A phenylalanine sits among acidic side chains on one helix of the target, a type II toxin-antitoxin system RelE/ParE family toxin from an unclassified Sphingomonas. The binder is a nanobody, numbered sequentially along its chain.

Target, possibly one domain of the protein: MRLLWETKARNELRAILDYIGDRNVSAAARMEDAIFGTVEMVLRNPFMYRPGRVRGTREAVAHPNYVIVYKADDDTVTILAVLHARQRYP

Starting nanobody: EVQLVESGGGLVQAGGSLRLSCVASGIGLNFIPPAWYRQPPGNERDWVATIPEYSRFYADSVKGRFTVSRDNAKNTLYLQMNSLEPEDTATYYCWDIRLNIWGQGTLVTVSS

Folding the sequences together gives this model.
């Protein structure tokens, strides 16, 4: 199973971890672990998570405050966004 | 300029072990989770493992056989591969997600 990250999602992840890390390095590290743990679970079971707010996407809750938006096909998972759970999107 | 350089690949018989290294130069990778990918001959790159600060995550196909570690003081990521099988034959890459950069790769060939 391939894993791809859209530029937007990479930038969002960087911004989230930098924001948290500026305040609490240990919290940023725990958030990093949680996000990548969720990505690993998505790779194992890409079609088990709920549909996203945009057609063709799915959402995985990485942390009560953060949601991963992704799409999946036969052999590829693409991470589309990493958002605060109360953040409006699309 | 940031560069990732993989090393430690080679030819090994099934059941053998290898240890790969990925050295980062240019800037430190303190907050950047290192990842290993592999590209089997004629196929796309597949995720192998991710090593954030406290946790280690592995693809099902390598779990229990491969172990990742890192040495932040040396900016080096390691992949210890045990109980190698012919299906593990691939070019192995390290990847930095925040910078979206790849190393040149190191070839691992596992003979039966």
């Amino acid at each position: 199973m391939r894993l791809l990250w859209e530029t937007k999602a990479r930038n969002e992840l960087r911004a989230i971890l930098d924001y948290i890390g500026d305040r609490n390095v240990s919290a940023a590290a725990r958030m990093e672990d949680a996000i990548f743990g969720t990505v690993e679970m998505v790779l194992r079971n890409p079609f088990m998570y709920r549909p996203g707010r945009v057609r063709g996407t799915r959402e995985a809750v990485a942390h009560p405050n953060y949601v991963i938006v992704y799409k999946a096909d036969d052999d590829t998972v693409t991470i589309l966004a990493v958002l605060h759970a109360r953040q409006r999107y699309p | 300029e940031v560069q990732l350089v993989e090393s430690g690949g080679g030819l090994v018989q099934a059941g053998g072990s290898l240890r790969l290294s990925c050295v980062a130069s240019g800037i430190g990778l303190n907050f950047i989770p290192p990842a290993w990918y592999r590209q089997p001959p004629g196929n796309e790159r597949d995720w192998v493992a991710t090593i954030p600060e406290y946790s280690r995550f592995y693809a099902d196909s390598v779990k229990g056989r491969f172990t990742v570690s890192r040495d932040n003081a040396k900016n080096t990521l390691y992949l210890q591969m045990n109980s190698l099988e012919p299906e593990d034959t691939a070019t192995y890459y390290c990847w930095d997600i925040r910078l979206n950069i790849w190393g040149q790769g190191t070839l691992v060939t596992v003979s039966s």

Every structure and effect here comes from a computed model of the interface, with nothing measured. Each candidate is made from, and compared with, the current lead. At first that is the starting nanobody, which the model cannot place on the target with confidence.

What does P52G do in the binder's CDR2?

Result: It is predicted to bind more weakly. Glycine frees the backbone that proline restrains, but neither design has a reliable pose, so no contact explains the drop.

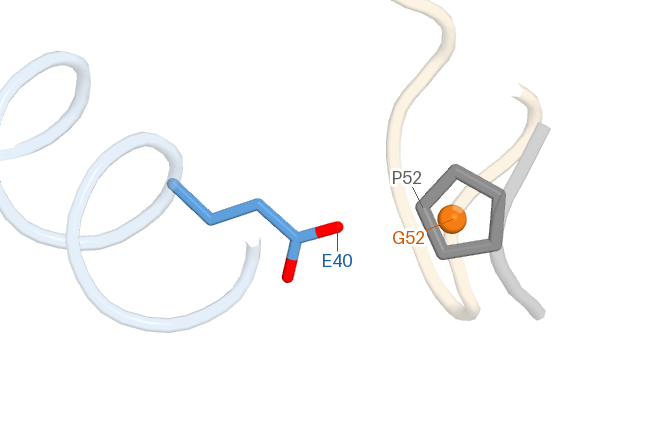
P52G near target E40, with the old binder overlaid on the new pose, the old side chain gray, the new one orange and target residues blue. In every panel, a dashed line is a polar contact in that particular model; the description keeps to bonds found in a majority of the models.

How does P33R fare in CDR1?

Result: The swap is expected to reduce affinity. It adds a long, positive side chain, but the binding position stays uncertain.

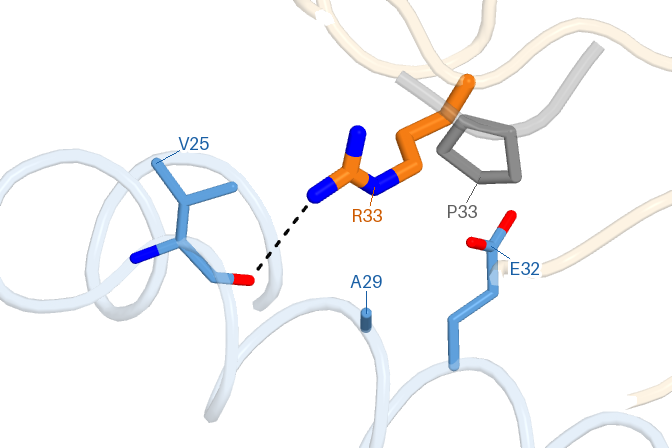
P33R with target V25, A29 and E32, the old binder overlaid on the new pose.

What about P33K in CDR1 with R56T in CDR2?

Result: The pair is predicted to impair binding. A positive charge moves between loops, and without a dependable pose neither swap can be blamed.

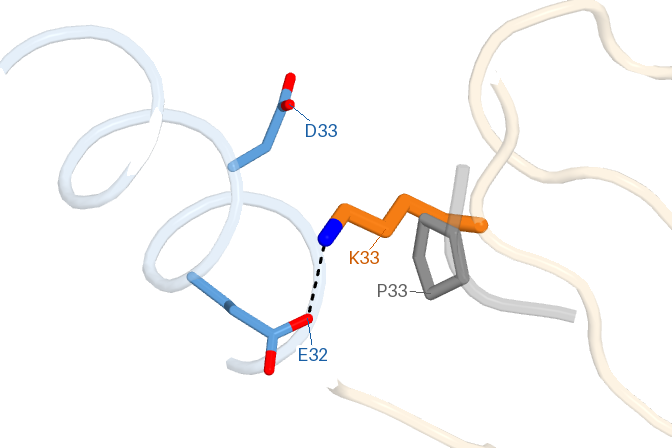
P33K with target E32 and D33, the old binder overlaid on the new pose.

What follows from Y58R in CDR2?

Result: This candidate is predicted to bind worse. An aromatic ring gives way to a positive charge, and no trustworthy contacts emerge.

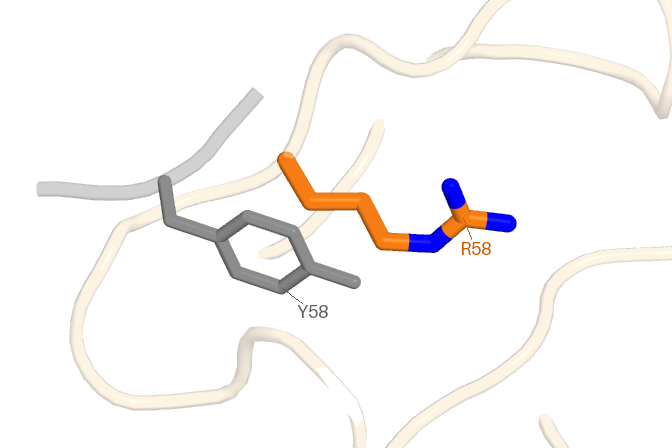
Y58R, with no target residue close enough to draw.

How does Y54G affect CDR2?

Result: It is predicted to destabilize the complex. The whole side chain goes, though the model is too unsure to show what it touched.

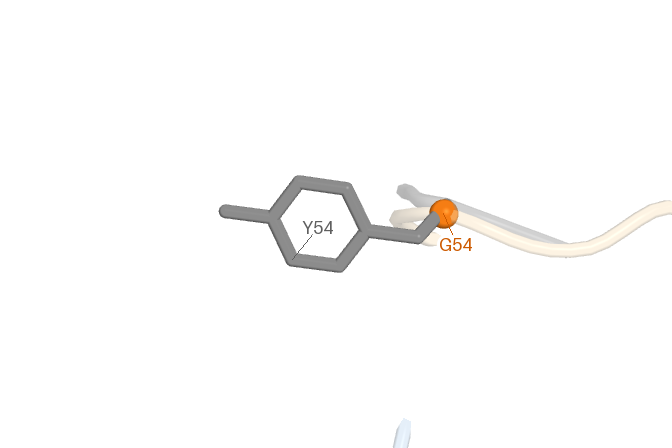
Y54G, with the old binder overlaid on the new pose and no target residue nearby.

What does P52F bring to CDR2?

Result: Weaker binding is predicted. The large aromatic ring does nothing to settle the nanobody's position.

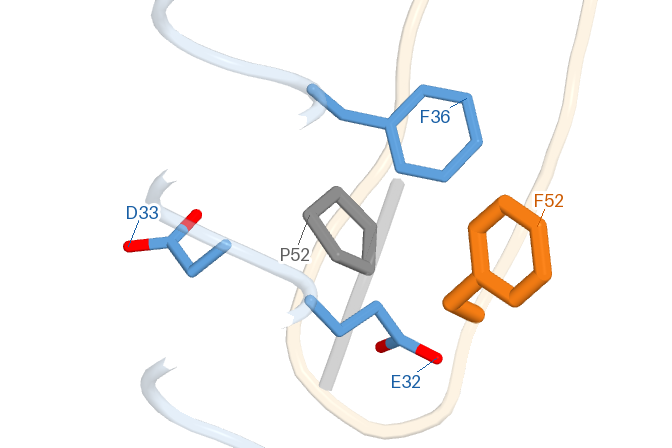
P52F with target E32, D33 and F36.

And P52I at the same position?

Result: Isoleucine is expected to reduce affinity. This branched, nonpolar side chain also leaves the pose unresolved.

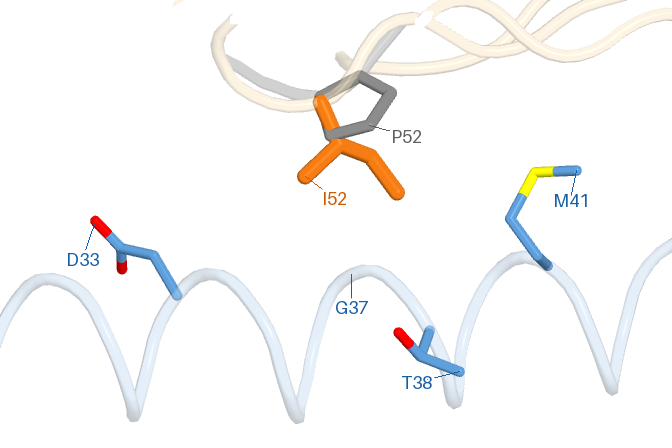
P52I with target D33, G37, T38 and M41, the old binder overlaid on the new pose.

How does Y58D fare in CDR2?

Result: It is predicted to impair binding. Both charges have now lost to tyrosine here, with no reliable contacts to say why. The starting design remains the current lead.

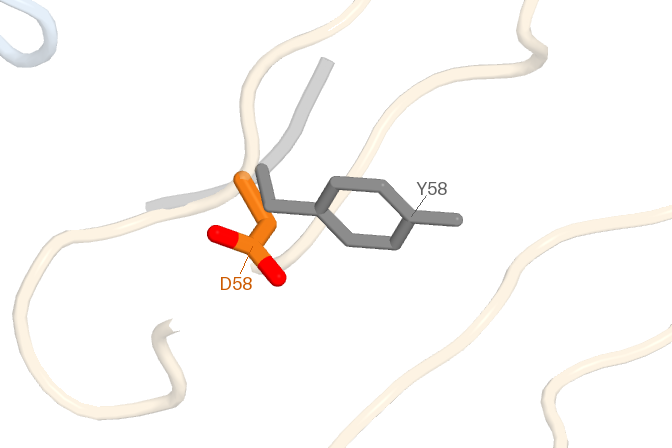
Y58D, with the old binder overlaid on the new pose and no target residue nearby.

What does R98W do in CDR3?

Result: The nanobody is predicted to bind more tightly, and this becomes the current lead. A confident pose appears, with W98 resting against the target's L13, R14 and L17. The broad ring plausibly suits the two leucines and the arginine's hydrocarbon stem better than another positive charge would.

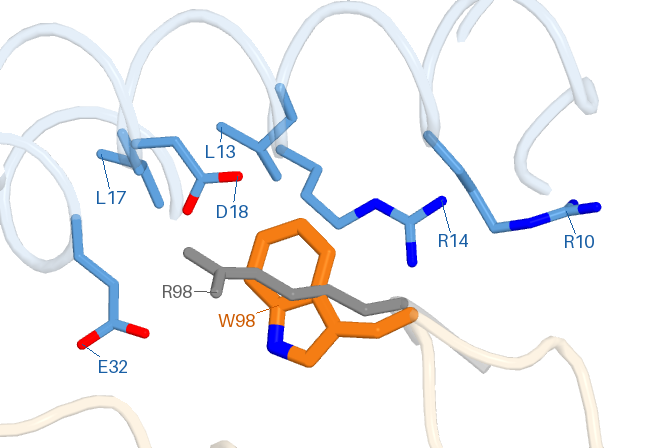
R98W with target R10, L13, R14, L17, D18 and E32.

What happens with P33E, Y54R and N100D, one in each CDR?

Result: The trio is predicted to bind far worse and is dropped. In the current lead, binder P33 has no steady contact and N100 lies against target R10. Binder Y54 meets the target's A29 and D33, with a backbone hydrogen bond to the latter. After the swaps the pose is uncertain, so the cause cannot be assigned.

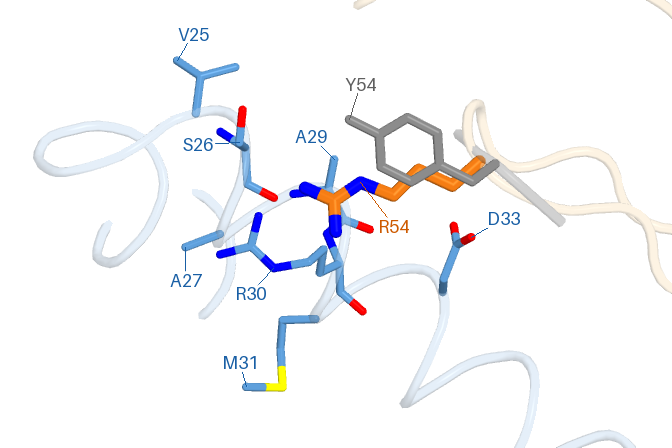
Y54R with target S26, A29, R30, D33 and neighbours, the variant overlaid on the earlier pose.

What is the effect of E53A in CDR2?

Result: It is expected to enhance affinity and is carried forward. The binder's glutamate sat close to the target's equally negative E32. Alanine keeps the contact with target A29 and the backbone hydrogen bonds to E32 and D33, so relief of charge repulsion is the likely benefit.

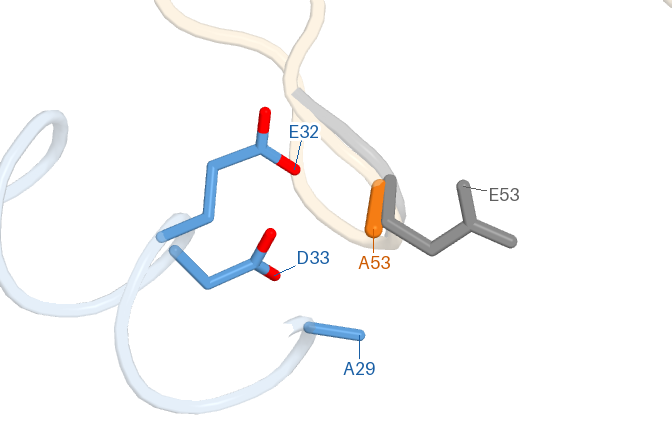
E53A with target A29, E32 and D33.

How do P52G and S55R in CDR2 combine with N100D in CDR3?

Result: This candidate is predicted to bind far more tightly, and all three swaps are kept. Binder D100 adds a salt bridge to the existing contact with target R10. Where proline pressed against the target's E32, D33 and F36, G52 only grazes them. Binder R55 keeps the backbone hydrogen bond to D33 but trades serine's side-chain bond for packing.

Elsewhere, binder F57 gains contact with target D33, Y58 a backbone hydrogen bond to target E40, and D60 contact with target R44. Binder A53 loses its bond to E32, and Y54 its packing on D33. The loop may be reseating, but no single swap earns the credit. P52G alone lost earlier, so its setting may matter.

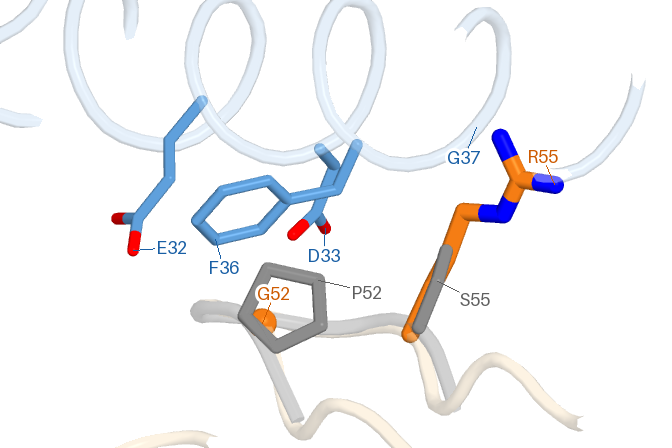
P52G and S55R with target E32, D33, F36 and G37.

What do Y54N and F57L do in CDR2?

Result: Together they are predicted to destabilize the complex greatly and are set aside. Binder Y54 had touched target A29 and bonded through its backbone to D33, while F57 covered the target's D33, F36, G37 and E40. With both rings gone, no reliable pose remains. Smaller side chains may cover this helix poorly, though their effects cannot be separated.

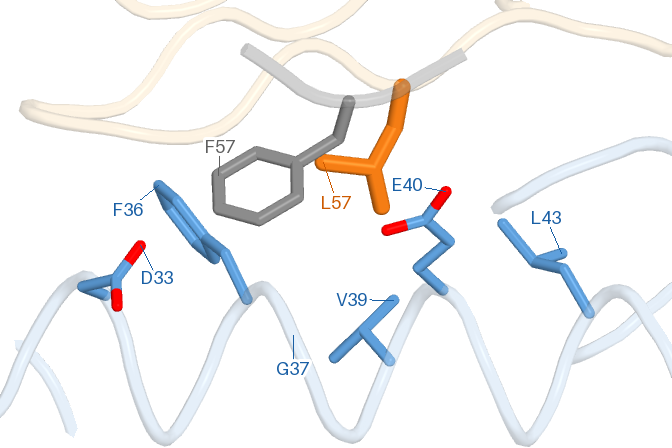
F57L with target D33, F36, G37, V39, E40 and L43.

What comes of P33K in CDR1 with L99R in CDR3?

Result: The pair is predicted to improve binding and joins the current lead. Where proline had no steady partner, binder K33 forms a salt bridge with target E32 and lies against F36. Binder A53 regains its backbone bond to E32. Binder L99 only brushed the target's R10 and R14, and R99 now puts a like charge near R14. Lysine therefore looks the likelier contributor, although the swaps are not separated.

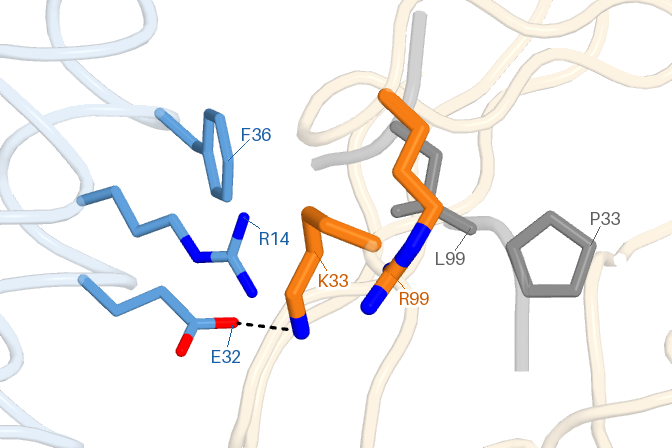
P33K and L99R with target R14, E32 and F36, the old binder overlaid on the new pose.

How do I51V and G52R fare in CDR2?

Result: They are expected to reduce affinity sharply and are not kept. Binder R52 packs against the target's E32 and F36 and forms a salt bridge with E32, far more contact than glycine made. Binder Y54 gains packing on target R30 and D33, while position 51 loses its faint touch on E32. However, binder D46 and W47 lose their contacts with target M1, and A53 its bond to E32. Arginine's bulk may shift the nanobody, so that a new salt bridge costs contacts elsewhere.

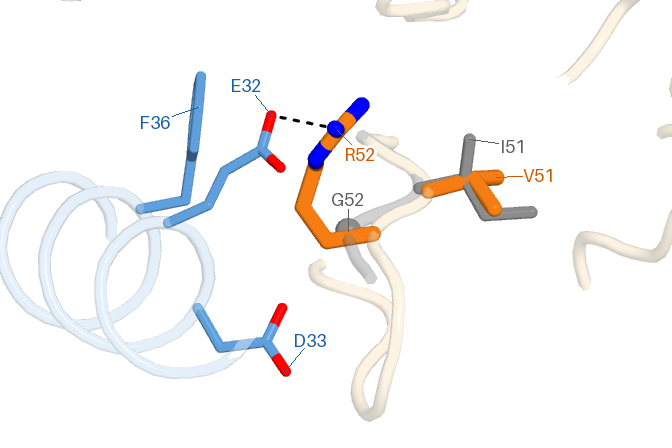
G52R and I51V with target E32, D33 and F36.

What about K33H in CDR1 with Y54S in CDR2?

Result: This candidate is predicted to bind worse, so the current lead stands. Histidine still touches target F36 and packs on E32, but a hydrogen bond replaces lysine's salt bridge. Binder S54 keeps the backbone bond to target D33 and adds a side-chain bond, while losing contact with A29. Either the lost charge or the lost ring could be responsible.

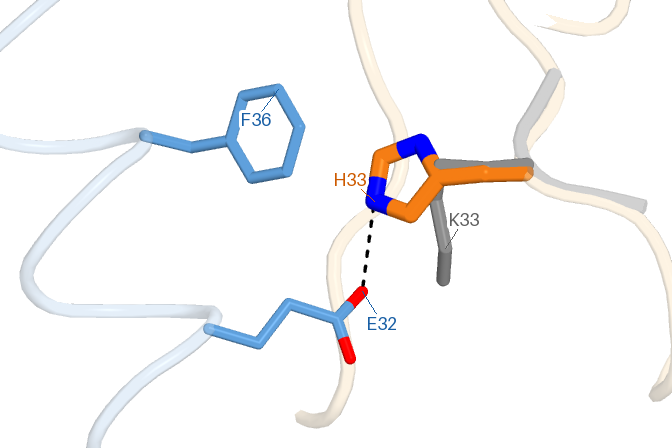
K33H with target E32 and F36.

What does R55Y do in CDR2?

Result: Predicted binding is about the same, and arginine stays. Both side chains lie against target D33, and the backbone hydrogen bond persists, suggesting that positive charge matters little here.

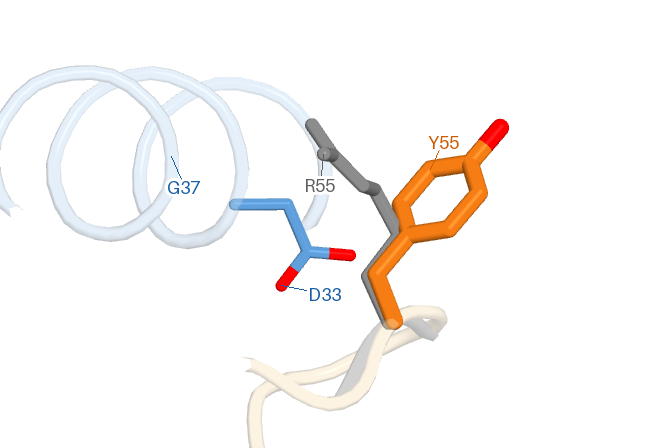
R55Y with target D33 and G37.

The best design overall carries P33K, P52G, E53A, S55R, R98W, L99R and N100D. It is predicted to bind far more tightly than the start, with a confidently modelled interface.

Final nanobody: EVQLVESGGGLVQAGGSLRLSCVASGIGLNFIKPAWYRQPPGNERDWVATIGAYRRFYADSVKGRFTVSRDNAKNTLYLQMNSLEPEDTATYYCWDIWRDIWGQGTLVTVSS

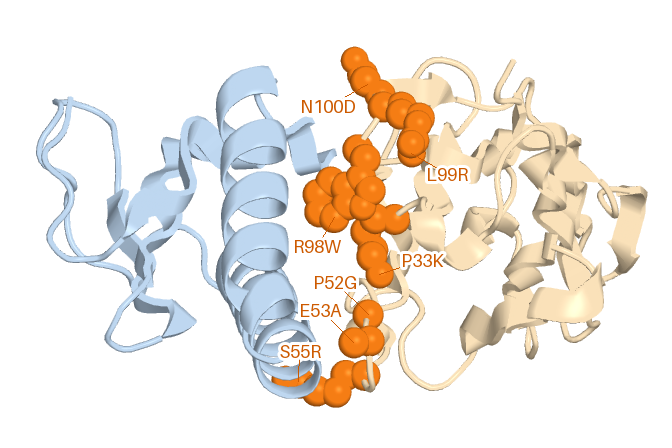
The final complex, with the target pale blue, the binder pale orange and changed side chains as orange spheres.

On this target, the predictions favor a large aromatic at binder position 98, against the target's L13, R14 and L17. Beside it, binder W95 and I97 meet target R10, and an acidic residue at 100 pairs with that arginine.

Along the target's acidic helix, they favor lysine at binder 33 to reach E32 and F36, a small neutral residue at 53, and glycine at 52 in the final setting. Backbone hydrogen bonds from binder 53 to 55 hold target D33, and position 55 accepts arginine or tyrosine. The binder's aromatics at 54, 57 and 58 appear worth keeping, though the evidence comes from combined swaps or uncertain poses. The framework adds contacts from Y37, E44, D46 and W47 to the target's first three residues, and a salt bridge from D60 to target R44.

The predictions argue against negative charge beside target E32, bulk at binder 52, and stripping aromatic rings from CDR2.